# Editing a minibinder against Giardia TATA box-binding protein-like 1

The target was TATA box-binding protein-like 1 from Giardia intestinalis.

Target sequence, possibly a single domain: MSSPGPSNIELAVQGLSVKVVGYNCRFSLGFNVDMRLLAASLLTADYNPRYPTVRVRLTSPQCCISVSYHGHCTIFGCESVAQAATAAAVFLKLLNEIEEFVGLARPSPLTVVSITCLTDLGHGIRLDAAAAATISVFSSAMYQPEIMPSLQVVFKIAERNICCSVFADGQVTIVGARNIFDARDVITKLYEGLFDYFIT

Starting minibinder sequence: MSIEKLKEIINELAEEFDKKGIPIAEALKEVVDEAEEQYEKAAKEHGKDKGNWAQVLINAAYLYIQEEHGEEIGEKFYKKLMELAK

Structure prediction before any mutation:
């Protein structure tokens, strides 16, 4: 009966389980990297000069490391911080086995760039009605069910875009948050904006 | 320094943070145990470097705290950990 207020929605969102399922981490090698030599030296590496990076694929842990010519490395595909830390150590080990690279790395500490989170709003959602109403409310919302069966909403927090995919069954995927606090902030905003379209 | 002693230092420092209202000790114990397990698994495929185990544990703890409590708290933990691990 009462209109949804911040405290009511905040209590509901506090009860939601938010699962971090992906980590993108970054570190620097501290030296300039011969891209073609690196790609030629590792069987699981390939060089795309158009972007220009070398992508190194690991199997244990299963992930990918993108390396720039300035030695900036991004680790993605990790499901835990333990996997990201191990991936960095494995890559540094592999570099030290290559004669031209041995002893060159002065690695920076690892940092989290972004996380991928999953949550369930706990309700089915009338996406057609929500999309029609939320385009004016969520200024960056998009719903093209012939292409993708989800409502796409982008939030800008601290100068970065956090992309949310909302499905009709209430599942939400959140990509690009720096931390769990930003992820919960956008979940609260989604819950508020979609509240009137929940199927109860 | 042994892996057991590094784990002890991390646990003790995490408990200090818990007392200050930053609840990390229970989760860090699990993170550190997973990091050790992941490194041992990777080492079977790639071989070990002397000292690499310390960095895996330290980085995993640091990444967890950054993600859960922000960059400032993560840097504070890291700085204190490096002082204790000398």
């Amino acid at each position: 009966m009462s209109s949804p207020g911040p405290s009511n929605i905040e209590l509901a969102v506090q009860g939601l389980s938010v699962k971090v399922v992906g980590y993108n981490c970054r570190f620097s090698l501290g030296f300039n990297v011969d891209m073609r030599l690196l790609a030629a030296s590792l069987l699981t590496a390939d060089y795309n000069p158009r972007y220009p990076t070398v992508r190194v694929r690991l199997t244990s842990p299963q992930c990918c490391i993108s390396v720039s010519y300035h030695g900036h490395c991004t680790i993605f595909g990790c499901e835990s911080v333990a996997q990201a830390a191990t991936a960095a150590a494995v890559f540094l080990k592999l570099l030290n086995e290559i004669e031209e690279f041995v002893g060159l790395a002065r690695p920076s500490p690892l940092t989290v760039v972004s996380i991928t989170c999953l949550t369930d709003l706990g309700h089915g959602i009338r996406l057609d009605a929500a999309a029609a109403a939320t385009i004016s409310v969520f200024s960056s919302a998009m719903y093209q069910p012939e292409i993708m069966p989800s409502l796409q909403v982008v939030f800008k927090i601290a100068e970065r875009n956090i992309c949310c995919s909302v499905f009709a069954d209430g599942q939400v995927t959140i990509v690009g948050a720096r931390n769990i606090f930003d992820a919960r902030d956008v979940i609260t905003k989604l819950y508020e904006g979609l509240f009137d379209y929940f199927i109860t | 320094m042994s892996i057991e002693k590094l784990k002890e230092i991390i646990n003790e420092l995490a408990e200090e943070f818990d007392k200050k209202g930053i609840p990390i000790a229970e989760a860090l114990k699990e993170v550190v145990d997973e990091a050790e397990e992941q490194y041992e698994k990777a080492a079977k495929e790639h071989g070990k470097d002397k000292g690499n185990w310390a960095q895996v544990l330290i980085n995993a703890a640091y990444l967890y705290i950054q993600e859960e409590h922000g960059e400032e708290i993560g840097e504070k933990f890291y700085k204190k950990l490096m002082e204790l691990a000398k």

All structures and binding outcomes described here were computed, not measured.

## Candidate 1: G70K

Variant G70K was predicted to be affinity-lowering. Binder G70 sat in a loop and only grazed target F181. With lysine there, the binder could not be placed on the target with confidence. Glycine allows backbone shapes that other residues resist, so it may have mattered more for the loop's shape than for contact. The starting design remained the current lead.

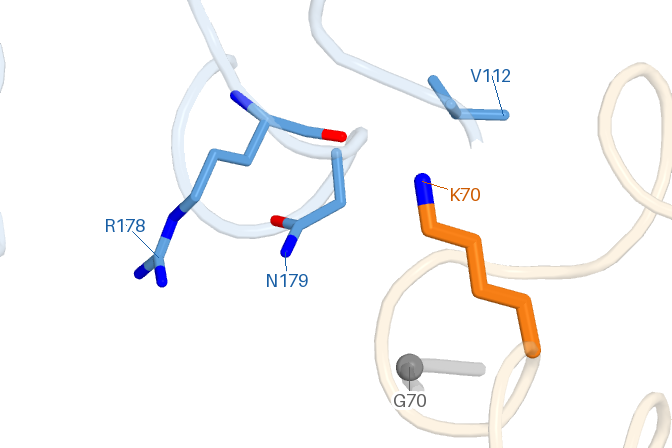
G70K is overlaid on the earlier pose near target V112, R178 and N179, with the old side chain gray, the new one orange and target residues blue. Throughout, dashed lines are the polar contacts of just the one model drawn; some don't hold up in repeat predictions, and the text doesn't count them.

## Candidate 2: E34F

Carrying E34F, the binder was impaired in predicted binding relative to the current lead. In binder helix 2, E34 hydrogen-bonded to target S80 and packed against target A82. The variant had no reliable binding pose. A phenylalanine side chain cannot make that hydrogen bond, and its rigid ring may also have fitted poorly. The edit was dropped.

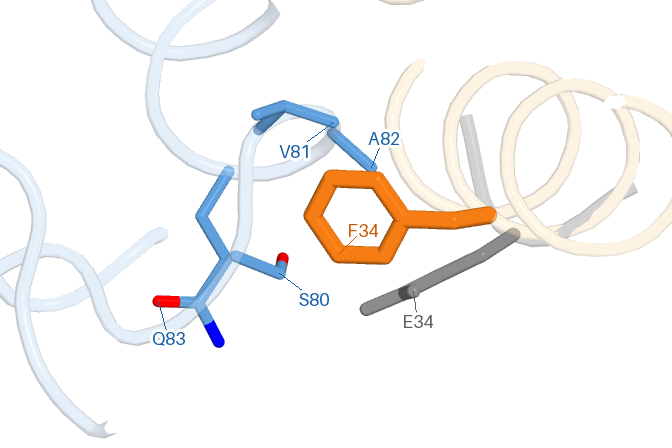
E34F is overlaid on the earlier pose beside target S80, V81, A82 and Q83.

## Candidate 3: D49H

The edit D49H was made to the binder, and the computed outcome was a decline in binding. D49, in a binder loop, lay against target K93, whereas the histidine variant found no dependable placement. The edit removed a negative charge beside a lysine and introduced a ring, and this candidate alone could not separate those effects. D49 stayed.

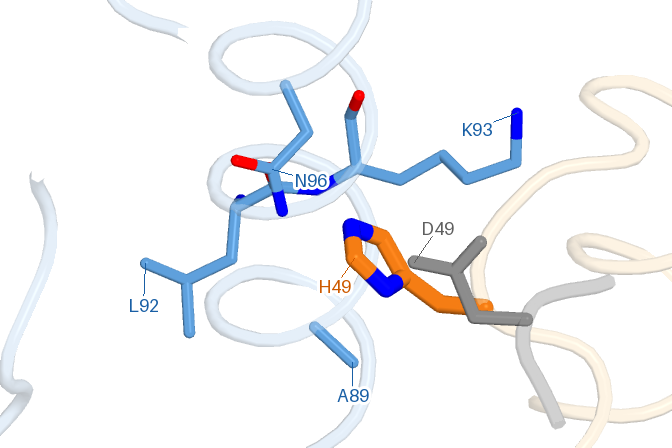
D49H is overlaid on the earlier pose with target A89, L92, K93 and N96.

## Candidate 4: G70Y

Variant G70Y was modelled as affinity-lowering. In place of the glycine's faint contact with target F181, there was no trustworthy pose to inspect. Both a flexible, charged side chain and an aromatic one had now fared worse, suggesting that this binder loop needed glycine's small size or backbone freedom. The current lead was unchanged.

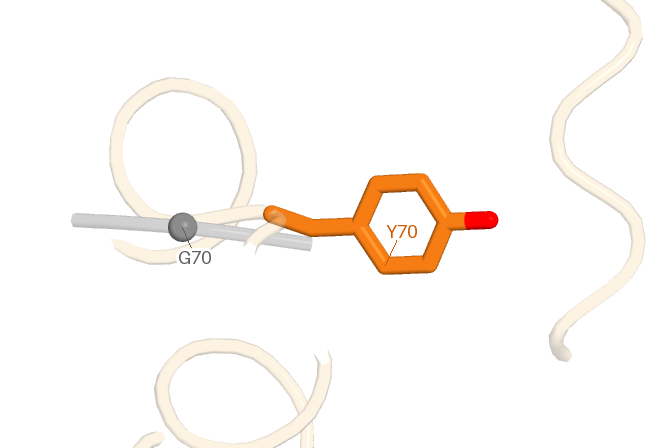
G70Y is overlaid on the earlier pose, with no target residue close enough to be drawn.

## Candidate 5: D49P

With D49P, the binder was about level with the current lead in predicted binding. Proline gave up the aspartate's contact with target K93 and made no steady contact of its own. The pose shifted, and binder V56, N59 and L63 lost their packing against target T86, L110 and V112, respectively.

The contacts did not explain why these losses were tolerated. The result did suggest that a negative charge at position 49 was dispensable, so charge loss alone was an unlikely explanation for D49H. Proline was not carried forward.

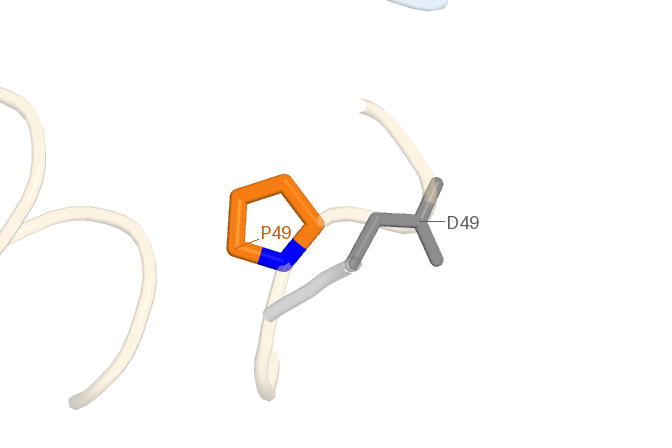
D49P is shown with the old binder laid onto the new pose and no target residue near enough to draw.

## Candidate 6: E34Y

The binder received E34Y, and predicted binding declined. Where glutamate had engaged target S80 and A82, tyrosine left the binder without a convincing pose. Tyrosine can hydrogen-bond, unlike phenylalanine, but its hydroxyl sits at the end of a rigid ring and probably could not reproduce the glutamate's geometry. E34 was retained.

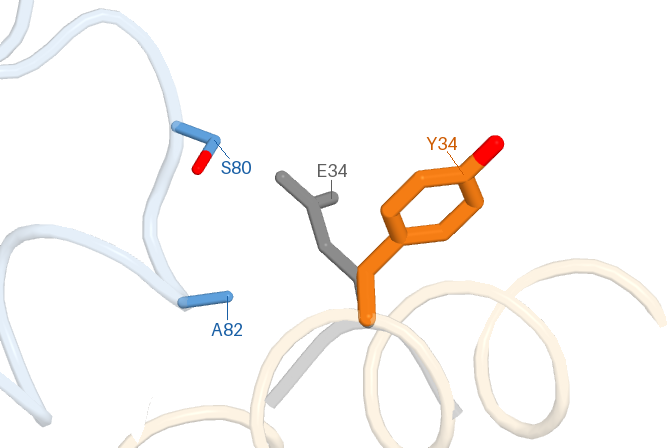
E34Y is overlaid on the earlier pose beside target S80 and A82.

## Candidate 7: E67A

Variant E67A was computed to be affinity-lowering. E67, in binder helix 3, packed against target I115, and the alanine variant could not be positioned reliably. Even a charged residue can provide nonpolar contact through the carbons of its side chain, and alanine may have been too short to do so. The edit was set aside.

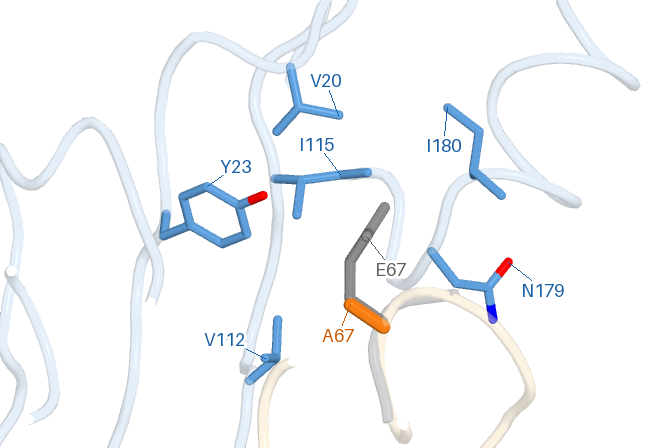
E67A is overlaid on the earlier pose among target V20, Y23, V112, I115, N179 and I180.

## Candidate 8: V56F

Carrying V56F, the binder was expected to bind more weakly than the current lead. V56, in binder helix 3, rested on A85 and T86 of a target helix. With phenylalanine, the arrangement of the complex became uncertain. Closely packed helices leave little spare room, so the ring was plausibly too large. Valine stayed.

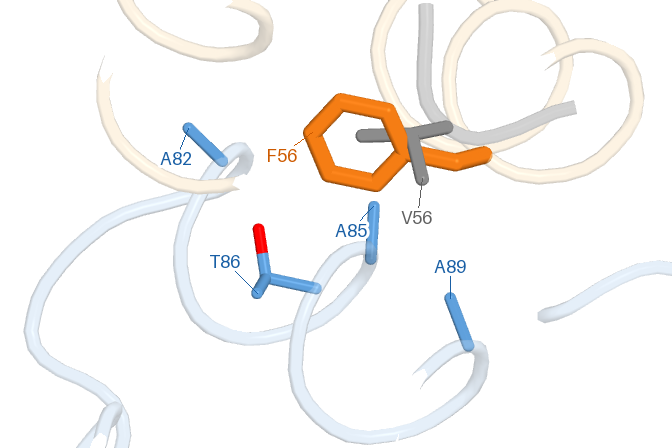
V56F is shown with target A82, A85, T86 and A89.

## Candidate 9: H46Y

The edit H46Y was made, and the outcome was a large improvement in predicted binding. In binder helix 2, H46 had packed against target V90 and hydrogen-bonded through its backbone to target K93. Tyrosine preserved these interactions, added packing against target S60, and hydrogen-bonded to both the backbone and side chain of target T59. Elsewhere, binder N59 gained packing against target A85, while binder E67 lost its packing against target I115.

The longer, hydroxyl-tipped ring appeared to bridge a nonpolar spot on the target helix and the polar groups of a nearby loop. This candidate became the current lead.

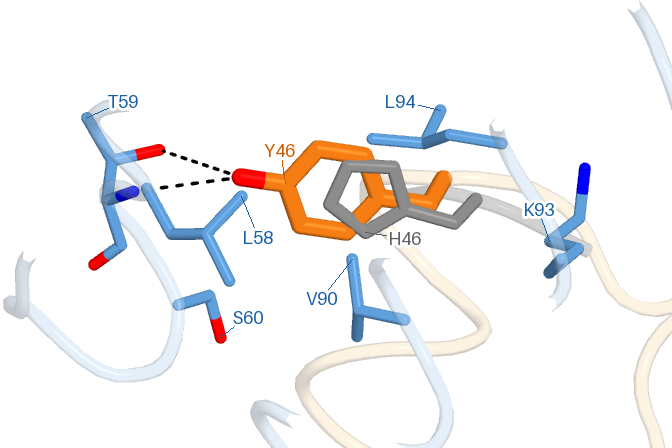
H46Y is shown with target L58, T59, S60, V90, K93 and L94.

## Candidate 10: Y39N

Variant Y39N was predicted to lower affinity relative to the new lead. Both tyrosine and asparagine at this position in binder helix 2 merely brushed target T86. Binder E45 gained a hydrogen bond to target S60, and binder E67 regained packing against target I115 and bonded to the backbone of target I180. Binder N59 lost its packing against target A85.

These changes did not readily explain the decline, a reminder that added contacts need not mean a better design. Y39 was kept.

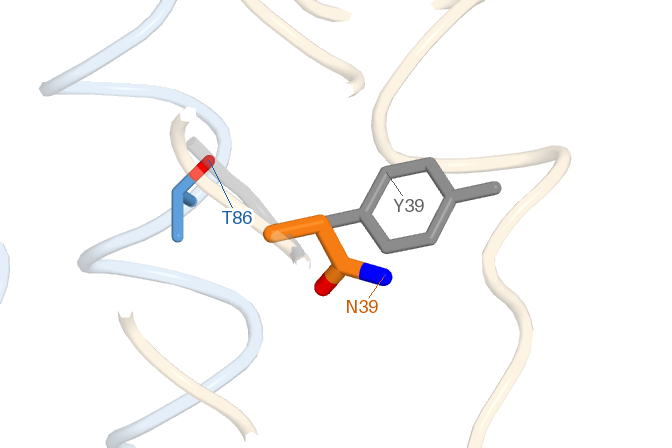
Y39N is shown beside target T86.

## Candidate 11: E34R

With E34R, the binder was severely impaired in modelled binding compared with the current lead. Glutamate had still been bonding to target S80 and packing against target A82, but arginine yielded no credible pose. It reversed the charge and lengthened the side chain. Taken with the phenylalanine and tyrosine results, this suggested that the site preferred glutamate's smaller size, its carboxylate, or both. The edit was discarded.

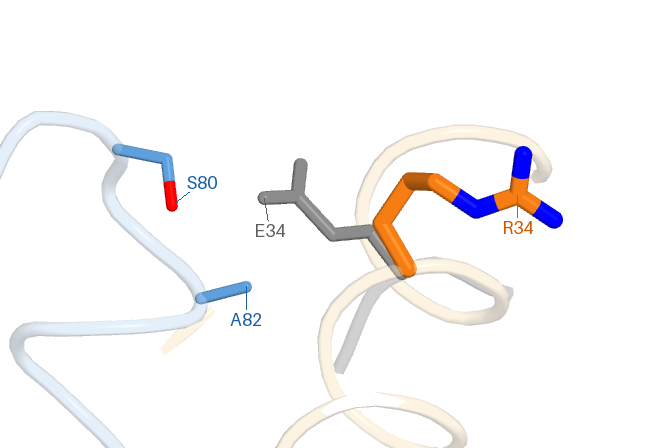
E34R is overlaid on the earlier pose next to target S80 and A82.

## Candidate 12: K41T

The edit K41T was introduced, and predicted binding fell steeply. K41, in binder helix 2, had only skimmed target S60. In the variant the pose shifted, leaving threonine in marginal contact with target V21. Binder Q38 lost its packing against target A82 and Q83, and the backbone of binder Y46 lost its hydrogen bond to target K93.

Threonine branches close to the backbone and suits helices less well than lysine, so it may have disturbed the helix carrying those contacts. The current lead kept K41.

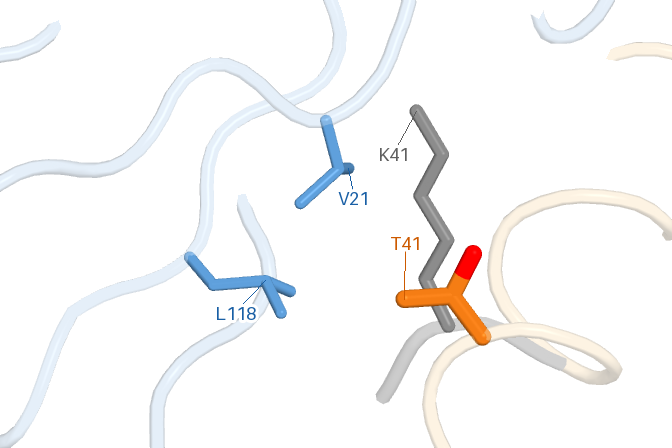
K41T is shown with target V21 and L118, with the old binder laid onto the new pose.

## Candidate 13: N59L

Variant N59L was modelled as strongly affinity-lowering. N59, in binder helix 3, lay against target A85 and L110, whereas the leucine variant had no well-defined placement. Those nonpolar neighbours might seem to invite leucine, but the site may have needed the flat shape or hydrogen-bonding ability of an amide. Asparagine remained.

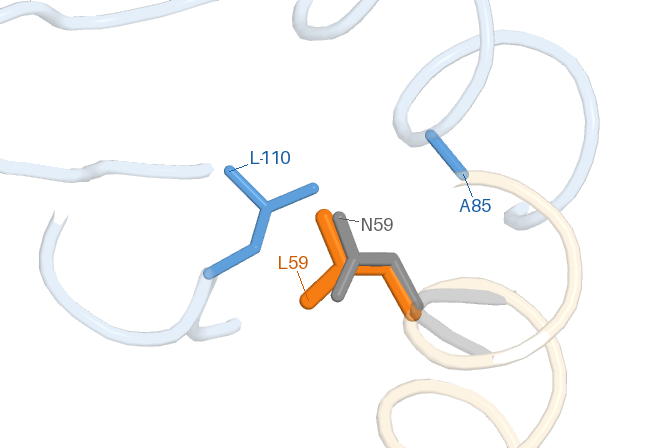
N59L is overlaid on the earlier pose with target A85 and L110.

## Candidate 14: E67V

Carrying E67V, the binder was greatly improved in predicted binding over the current lead. Binder E67 had been making only glancing contact with target V20, Y23, V112, I115, N179 and I180. Valine packed against Y23, V112 and I115 on the target's strands, and its backbone hydrogen-bonded to that of target I180. Along the same helix, binder N52 gained packing against target A89 and a hydrogen bond to its backbone. Binder N59 bonded to the backbone of target L110 and lost its packing against target A85.

This largely hydrophobic patch probably suited valine because it offered more packing surface than alanine without the cost of burying glutamate's charge, although alanine had been tried before H46Y was present. The candidate became the current lead, carrying both H46Y and E67V.

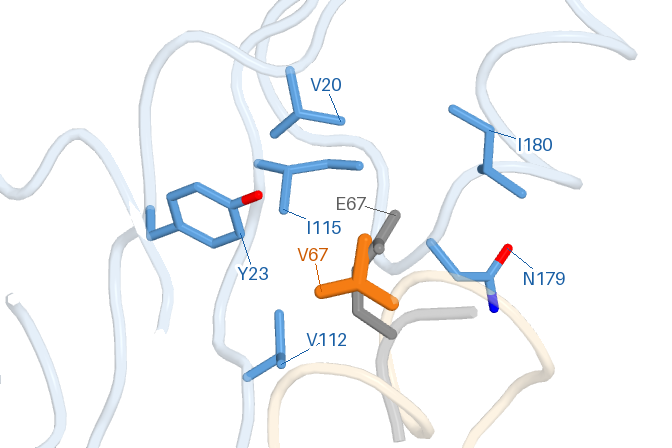
E67V is shown among target V20, Y23, V112, I115, N179 and I180.

## Candidate 15: Y62L

The binder received Y62L, and the outcome was essentially no change in predicted binding. Y62, in binder helix 3, packed against target P109 and L110, which leucine scarcely reached. Binder N59 meanwhile recovered its packing against target A85. Either that gain offset the loss or the ring had contributed little. The edit was not adopted.

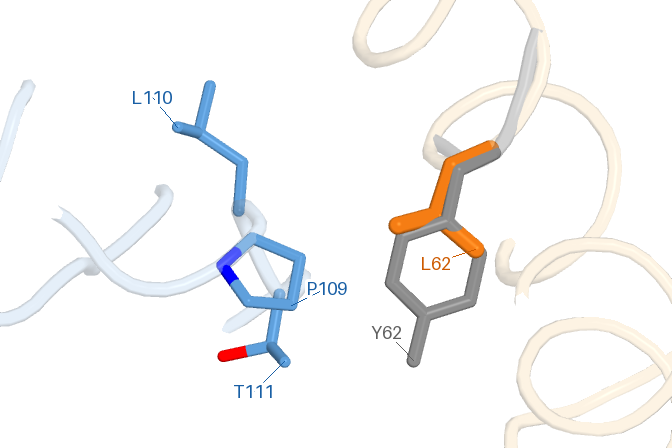
Y62L is shown with target P109, L110 and T111.

## The final design and what the predictions favored

The best design combined H46Y and E67V, and it was predicted to bind far better than the start, with a confidently modelled interface.

Final sequence: MSIEKLKEIINELAEEFDKKGIPIAEALKEVVDEAEEQYEKAAKEYGKDKGNWAQVLINAAYLYIQVEHGEEIGEKFYKKLMELAK

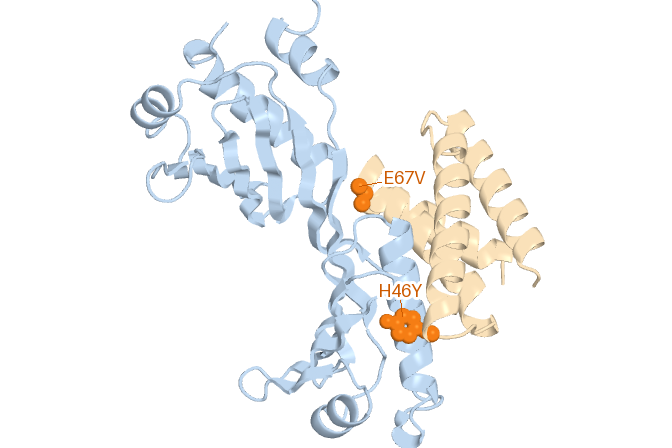
The whole final complex is shown with the target pale blue, the binder pale orange and the side chains changed by H46Y and E67V as orange spheres.

Binder helices 2 and 3 carried most of the interface. On helix 2, the predictions favored tyrosine at 46, reaching from target V90 to T59 and S60, and glutamate at 34, bonding to target S80. On helix 3, they favored a compact hydrophobic side chain at 67 against target Y23, V112 and I115, a small one at 56 against target A85, and asparagine at 59 beside target L110. Binder V31, Q38, E45, L63 and Q66 also made contacts but were never varied.

The predictions tolerated proline at binder position 49 and leucine at 62, without gain. They disfavored aromatic residues or arginine at 34, histidine at 49, phenylalanine at 56, leucine at 59 and alanine at 67. They also favored keeping binder Y39, K41 and G70, where every replacement tried lowered expected affinity even though the original residues hardly met the target.